The target is TusD, a subunit of a sulfurtransferase complex from an Oceanospirillaceae bacterium. The binding site is a strand near its C-terminus, together with the neighbouring helices and loops. The binder is a 74-residue minibinder.

Target sequence: MPNLTTVKPSAPNTGSLTYTIVVRCGADQQSQALSAFCFTKELLLQGHQVIRVFFYQQGVYLASGLKVMPQDETNLTTLWQQLSIDHDLELGVCIAAALQAGVVDQQEANRYELRGDNLAARFTLVGLGQLAAASAECDRLVSFGG

Starting binder: GEKEEKEKIIEKIMSLFKKIYPGEEGATPSENPNYVIFAFKKGKLNKKELEKLSLSDLKFLLELAEAMLEKKEN

Backbone model:
């Protein structure tokens, strides 16, 4: 199992903090995408609150359930799904970016009369307004990608 | 070029955050090779720190600032 980058958050300034995590990368920047997952997992293990993980730009492809990974590579989609299950972590995906990228849930597939849906379990399509609200309320917003 | 594009985006970000956080509040980025941290409830907005960010990060921050202002005004 490849682990190209492991990044741990620095010690909190005031004990437990609230975080919003933004993932703007996927297969295009595999080490950064893995770092986002490892960072988020470490935050939760250290007792911090992660209000929301928000997938945007190239990161929306991590929410697709229709990917086939090479034999020796970890599927980040599966890792995010398990983290969500373990911690009841909300995984939001920007609906506008997702739809343009061809990542759709059943509701949008039906609305636009598409052949099917491909959003992986635990991910939900949400508007940018949810990110804006989380950003105004959290102690720290951490963005991966670019 | 990219420098001029970044300068325009930074000016707009500064203008938007003055409306979002009147007074001393703002976003203070912290750069790491793998991520950027923003602490919107702490610290003053610092133009020199914004100049260190990539164009991609600045475009994202601009989009976020616009969404934050829209939510505050609605």
């Amino acid at each position: 199992m490849p682990n190209l980058t492991t990044v741990k958050p620095s010690a909190p300034n005031t004990g437990s903090l609230t975080y919003t995590i933004v993932v703007r990368c996927g297969a295009d920047q595999q080490s950064q995408a893995l770092s986002a997952f490892c960072f988020t997992k470490e935050l939760l293990l250290q007792g911090h609150q992660v209000i929301r993980v928000f997938f945007y730009q190239q990161g929306v492809y991590l929410a697709s359930g229709l990917k086939v990974m090479p034999q020796d590579e970890t599927n980040l989609t599966t890792l995010w799904q398990q983290l969500s299950i373990d911690h009841d972590l909300e995984l939001g995906v920007c609906i506008a970016a997702a739809l343009q990228a061809g990542v759709v849930d059943q509701q949008e597939a039906n609305r636009y009369e598409l052949r099917g849906d491909n959003l992986a379990a635990r991910f939900t399509l949400v508007g940018l307004g949810q990110l804006a609200a989380a950003s105004a309320e959290c102690d720290r917003l951490v963005s991966f990608g670019g | 070029g990219e420098k001029e594009e970044k300068e325009k985006i930074i000016e707009k970000i500064m203008s938007l955050f003055k409306k979002i956080y009147p007074g001393e509040e703002g976003a203070t980025p912290s750069e790491n090779p793998n991520y950027v941290i923003f602490a919107f409830k702490k610290g003053k907005l610092n133009k020199k720190e914004l100049e260190k960010l990539s164009l991609s990060d600045l475009k994202f921050l601009l989009e976020l600032a616009e969404a934050m202002l829209e939510k505050k005004e609605n």

All structures and binding changes here are computed predictions, and none is confirmed by measurement. Each round mutates the template, meaning the best design so far, and is compared with it.

In the first round, does Ala39Pro retain less affinity than the template? The binder's Ala39 sits in its second strand and only grazes the target's Asp139.

Prediction: Yes, it retains less. Proline grazes Asp139 too, while the binder's Phe60 loses contact with the target's Ser143. Proline's rigid backbone probably suits this strand poorly.

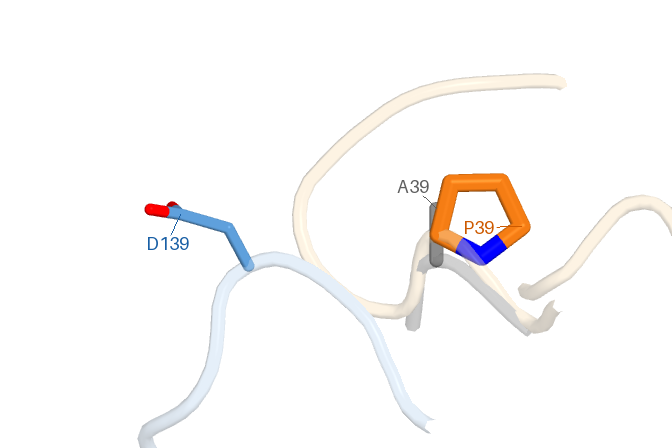
Ala39Pro beside the target's Asp139, with the old side chain gray, the new one orange and target residues blue. These views use one predicted model apiece and draw its polar contacts as dashes; the text goes by what most predictions agree on, which may be fewer bonds.

Does Tyr35Gln bind more tightly than the template? Tyr35, in the same binder strand, rests against the target's Val7, Phe39, Val142 and Phe144.

Prediction: No, binding is much weaker. Glutamine reaches only Phe144, so the cost may come from uncovering the rest of this hydrophobic patch.

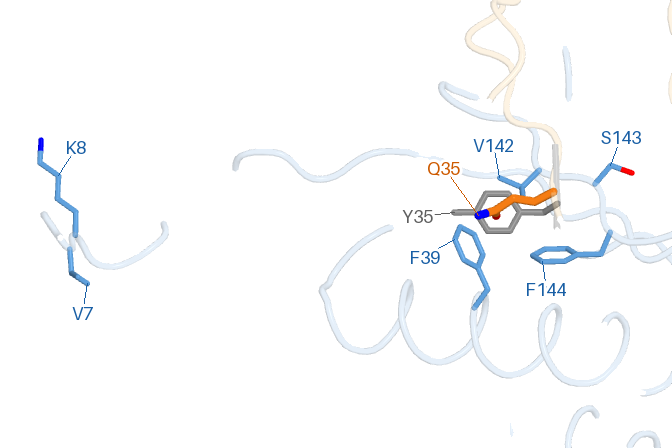
Tyr35Gln with the target's Val7, Phe39, Val142 and Phe144.

Is Ala39Glu harmful or helpful? It replaces the alanine that just brushes the target's Asp139.

Prediction: Helpful, apparently. Glutamate lies against the target's Arg140 and forms a salt bridge with it, the likely source of the gain. Ala39Glu joins the template.

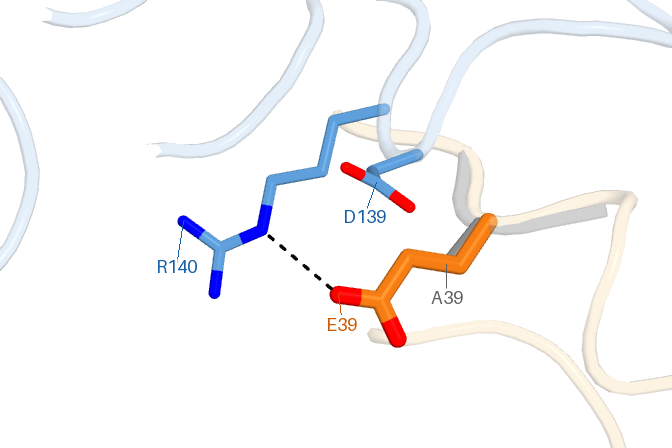
Ala39Glu with the target's Asp139 and Arg140.

Does Tyr35Asn retain less affinity than the template? The binder's tyrosine now touches the target's Phe39, Val142 and Phe144.

Prediction: No, it holds more. Asparagine gives up Phe39 but, unlike glutamine, keeps both Val142 and Phe144. The contacts do not explain why it beats tyrosine. Tyr35Asn is carried forward.

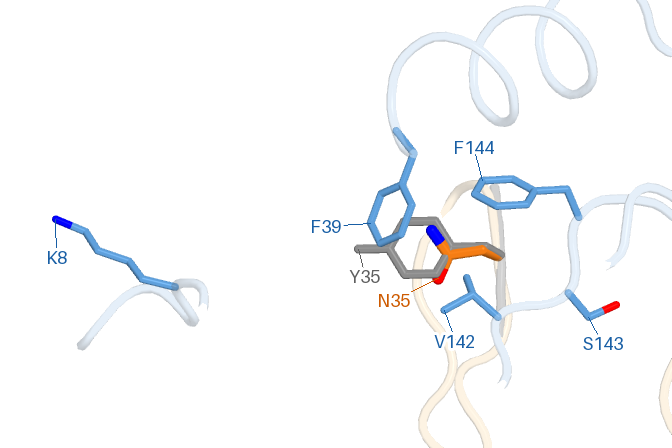
Tyr35Asn with the target's Phe39, Val142 and Phe144.

Does Phe38Trp bind more tightly than the template? The binder's Phe38 packs against the target's Leu141, and their backbones share a hydrogen bond.

Prediction: No, binding is weaker. Tryptophan keeps both interactions, but the binder's Phe60 comes away from the target's Ser143. The larger ring may disturb the packing nearby.

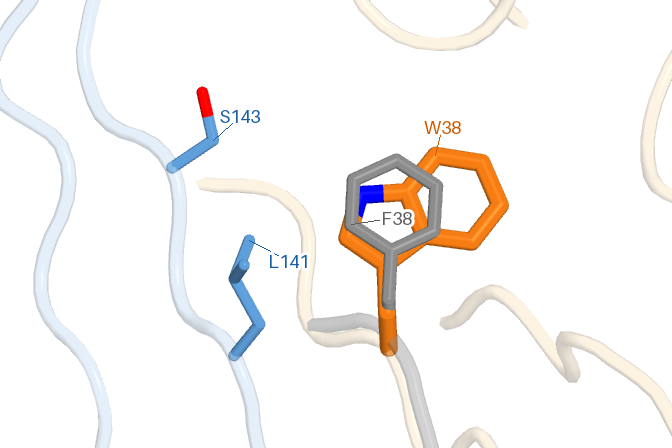
Phe38Trp with the target's Leu141 and Ser143.

Is Glu39Val harmful or helpful? The binder's Glu39 holds the salt bridge to the target's Arg140.

Prediction: Very harmful, apparently. Valine touches Arg140 and Val142 but cannot pair with a charge, and the binder's Lys41 ends up near the like-charged Arg140. The binder's Asn35 and Val36 also lose their hold, so losing the bridge seems to loosen the strand.

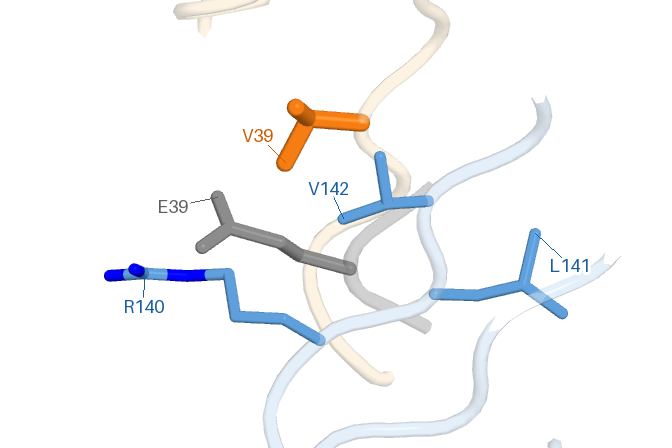
Glu39Val with the target's Arg140, Leu141 and Val142, the old binder laid onto the new pose.

Does Phe38Asp retain less affinity than the template? The binder's phenylalanine meets the target's Leu141 through both ring and backbone.

Prediction: Yes, far less. Aspartate touches the target's Thr6 and hydrogen-bonds to the Leu141 backbone, but the binder shifts, breaking the contacts of its Asn35 and Val36. A small charged group is probably a poor substitute for a ring against leucine.

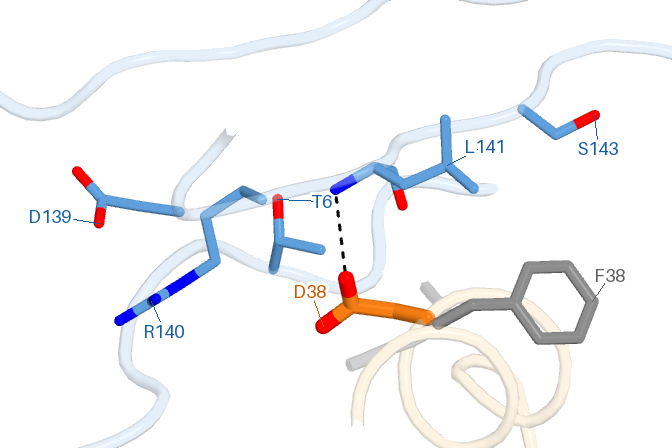
Phe38Asp with the target's Thr6, Arg140 and Leu141.

Does Val36Ser bind more tightly than the template? The binder's Val36 pairs with the target's Ser143 through a backbone hydrogen bond.

Prediction: No, binding is much weaker. That bond survives, although the binder's Phe60 loses Ser143. Valine's branched, nonpolar side chain may steady the strand in a way serine cannot.

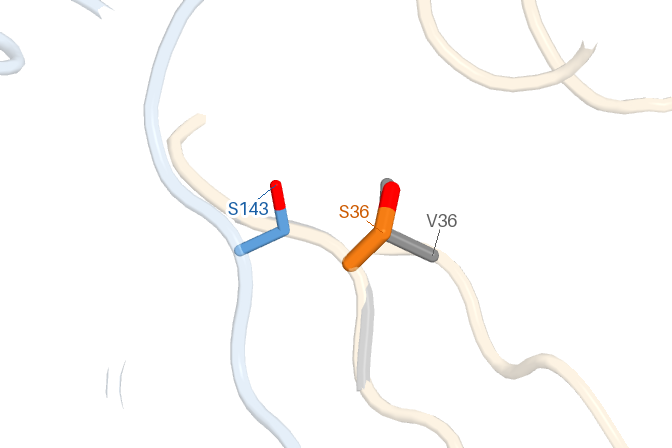
Val36Ser beside the target's Ser143.

Is Glu39Trp harmful or helpful? The binder's glutamate lies along the target's Arg140 and pairs with its charge.

Prediction: Strongly harmful, apparently. Tryptophan touches Arg140 and Leu141 and gains a backbone hydrogen bond to the latter. However, the salt bridge goes, and the binder's Ile37 and Phe40 lose Arg140 and Leu141, respectively. Bulk seems unable to replace the charge.

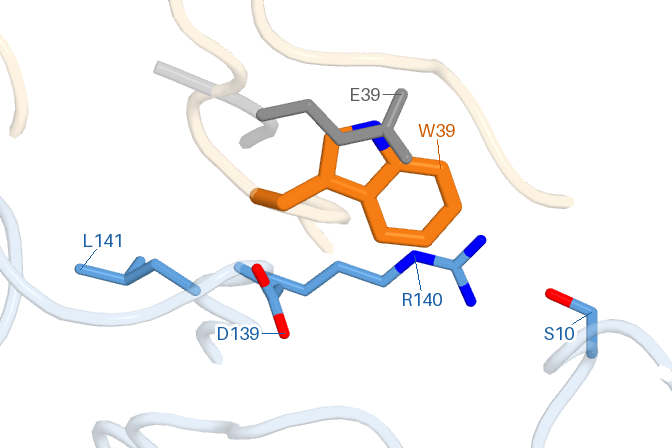
Glu39Trp with the target's Asp139, Arg140 and Leu141.

Does Val36Asn retain less affinity than the template? The binder's valine contributes its backbone bond to the target's Ser143.

Prediction: Yes, it retains less. The bond again persists, but the binder's Ser56 and Phe60 lose the target's Gly146 and Ser143, respectively. As with serine, a polar residue less suited to strands may be the problem.

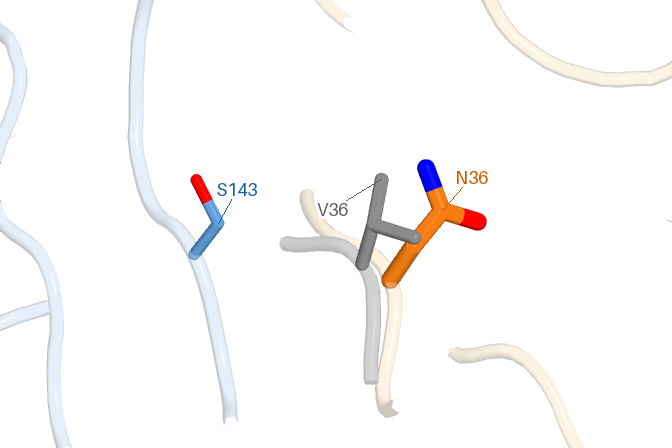
Val36Asn beside the target's Ser143.

Does Lys41Tyr bind more tightly than the template? Lys41, in a binder loop, forms a salt bridge with the target's Asp139 and a hydrogen bond to the Glu137 backbone.

Prediction: No, binding is far weaker. Tyrosine trades both for packing and a hydrogen bond with Arg140. This acidic stretch of the target probably prefers a positive partner.

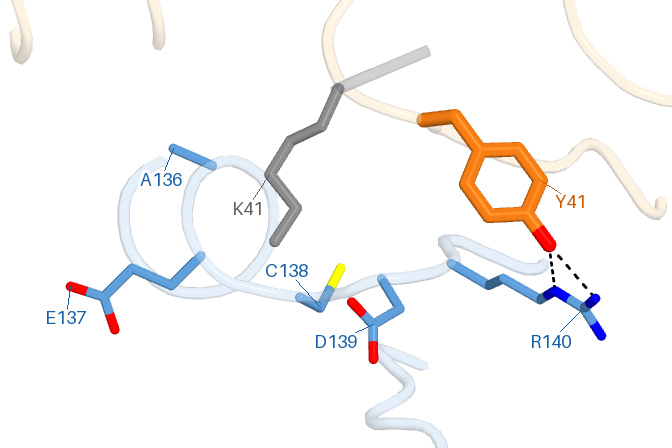
Lys41Tyr with the target's Glu137, Asp139 and Arg140.

Is Asn34Asp harmful or helpful? Asn34, in the loop just before the binder's strand, touches the target's Ser35.

Prediction: Neither, apparently. Aspartate keeps the contact and adds a hydrogen bond to Ser35, perhaps one that water could supply equally well. The template keeps asparagine.

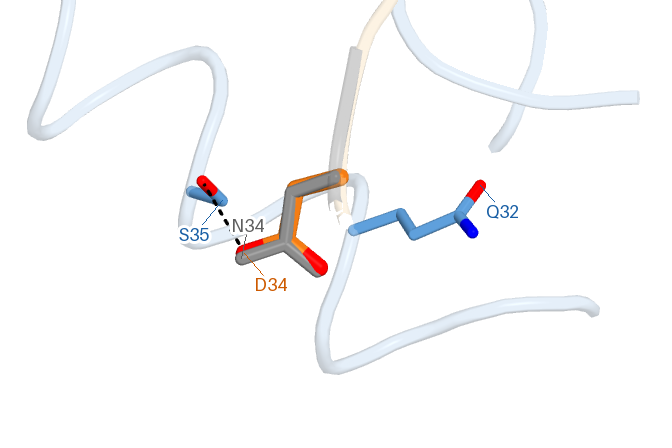
Asn34Asp with the target's Gln32 and Ser35.

Does Ala67Lys retain less affinity than the template? Ala67, on the binder's third helix, sits against the target's Leu128.

Prediction: Yes, much less. Lysine extends across Leu128, Gly129 and Ala132, while the binder's Lys71 moves from the target's Ala133 to Gly129. A long, charged side chain probably fits badly against this nonpolar helix face.

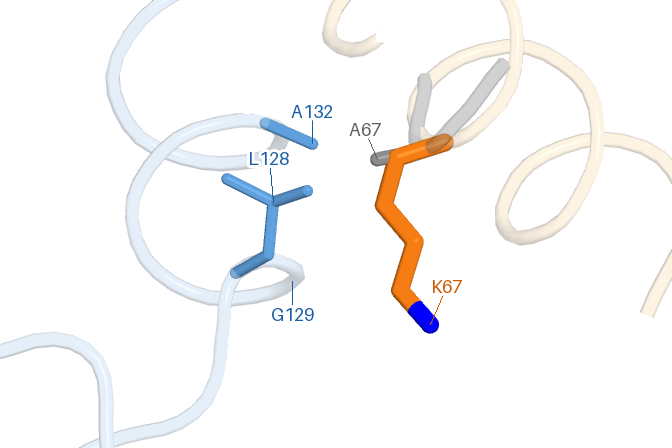
Ala67Lys with the target's Leu128, Gly129 and Ala132.

Does Lys41Ile bind more tightly than the template? The binder's lysine engages the target's Asp139 and the backbone of Glu137.

Prediction: No, binding is much weaker. The binder shifts, placing isoleucine against the target's Ala132, Ser135 and Ala136 and detaching its own Asn35 and Val36. Together with the tyrosine result, this suggests that lysine's charge helps position the strand.

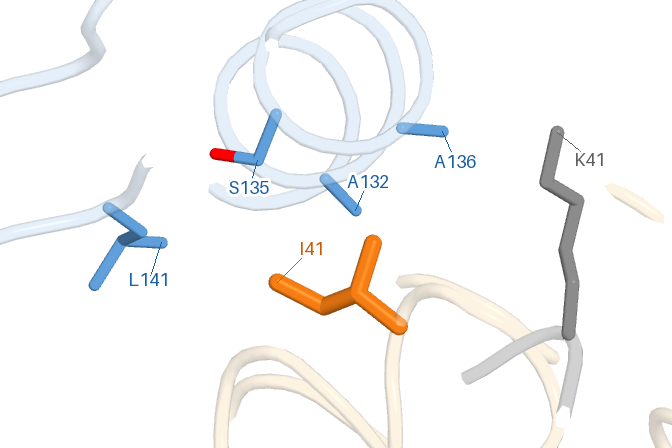
Lys41Ile with the target's Ala132, Ser135 and Ala136, the old binder laid onto the new pose.

Is Asn35Thr harmful or helpful? The binder's Asn35 rests on the target's Val142 and Phe144.

Prediction: Very harmful, apparently. Threonine keeps only Phe144, just as glutamine did. Both tyrosine and asparagine also reach Val142, which suggests that this contact matters.

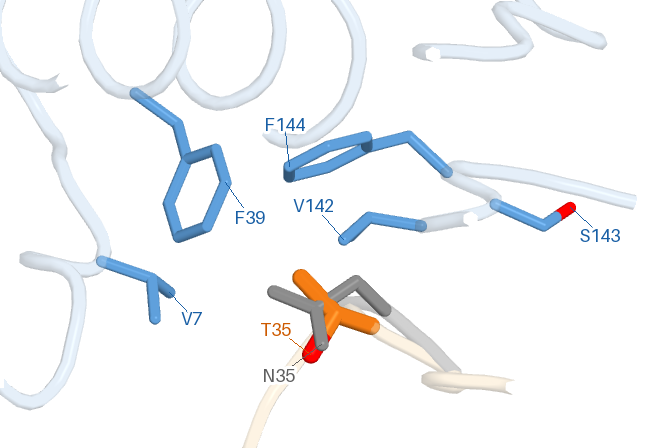
Asn35Thr with the target's Val142 and Phe144.

Does Asp57Asn retain less affinity than the template? Asp57, on the binder's third helix, forms a salt bridge with the target's Arg24.

Prediction: No, it holds more. Asparagine hydrogen-bonds to Arg24 instead. The contacts alone do not explain the gain, though a neutral amide may be easier to bury than a carboxylate. Asp57Asn joins the template.

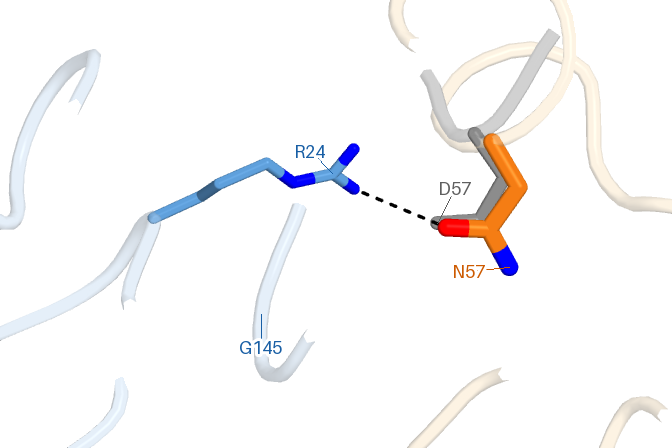
Asp57Asn with the target's Arg24 and Gly145.

The best design overall is Tyr35Asn/Ala39Glu/Asp57Asn. It is predicted to bind far better than the starting binder, and its interface is modelled with confidence.

Final binder: GEKEEKEKIIEKIMSLFKKIYPGEEGATPSENPNNVIFEFKKGKLNKKELEKLSLSNLKFLLELAEAMLEKKEN

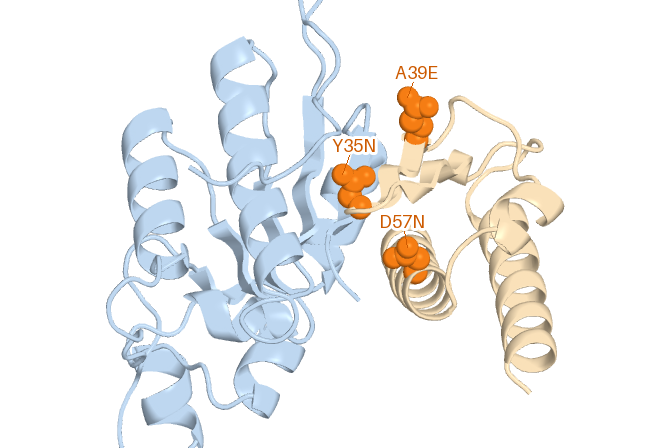
The final complex, with the target pale blue, the binder pale orange and the side chains that differ from the start as orange spheres.

So what does this target want from a binder? The predictions favor a strand that pairs with the target's Leu141 and Ser143 through the backbones of binder positions 38 and 36. They prefer valine at 36, phenylalanine at 38, glutamate at 39 to meet the target's Arg140, and asparagine at 35 to touch its Val142 and Phe144. Lysine at 41 beats both replacements, although its earlier contacts are absent from the final model. Position 34 accepts asparagine or aspartate.

On the binder's helix, they favor a neutral hydrogen-bonding side chain at 57, facing the target's Arg24, and a small one at 67, facing its Leu128. The binder's Phe60 packs among the target's Val22, Arg24, Tyr56, Leu131, Leu141 and Ser143. Its Ile37, Phe40, Leu64 and Met68 add nonpolar packing, and its Ser56 and Glu63 add hydrogen bonds, though none of these seven residues is tested by mutation.

The predictions disfavor glutamine or threonine at 35, serine or asparagine at 36, tryptophan or aspartate at 38, proline or hydrophobic replacements at 39, tyrosine or isoleucine at 41, and lysine at 67. New contacts alone are a poor guide, since several mutations that add them weaken predicted binding.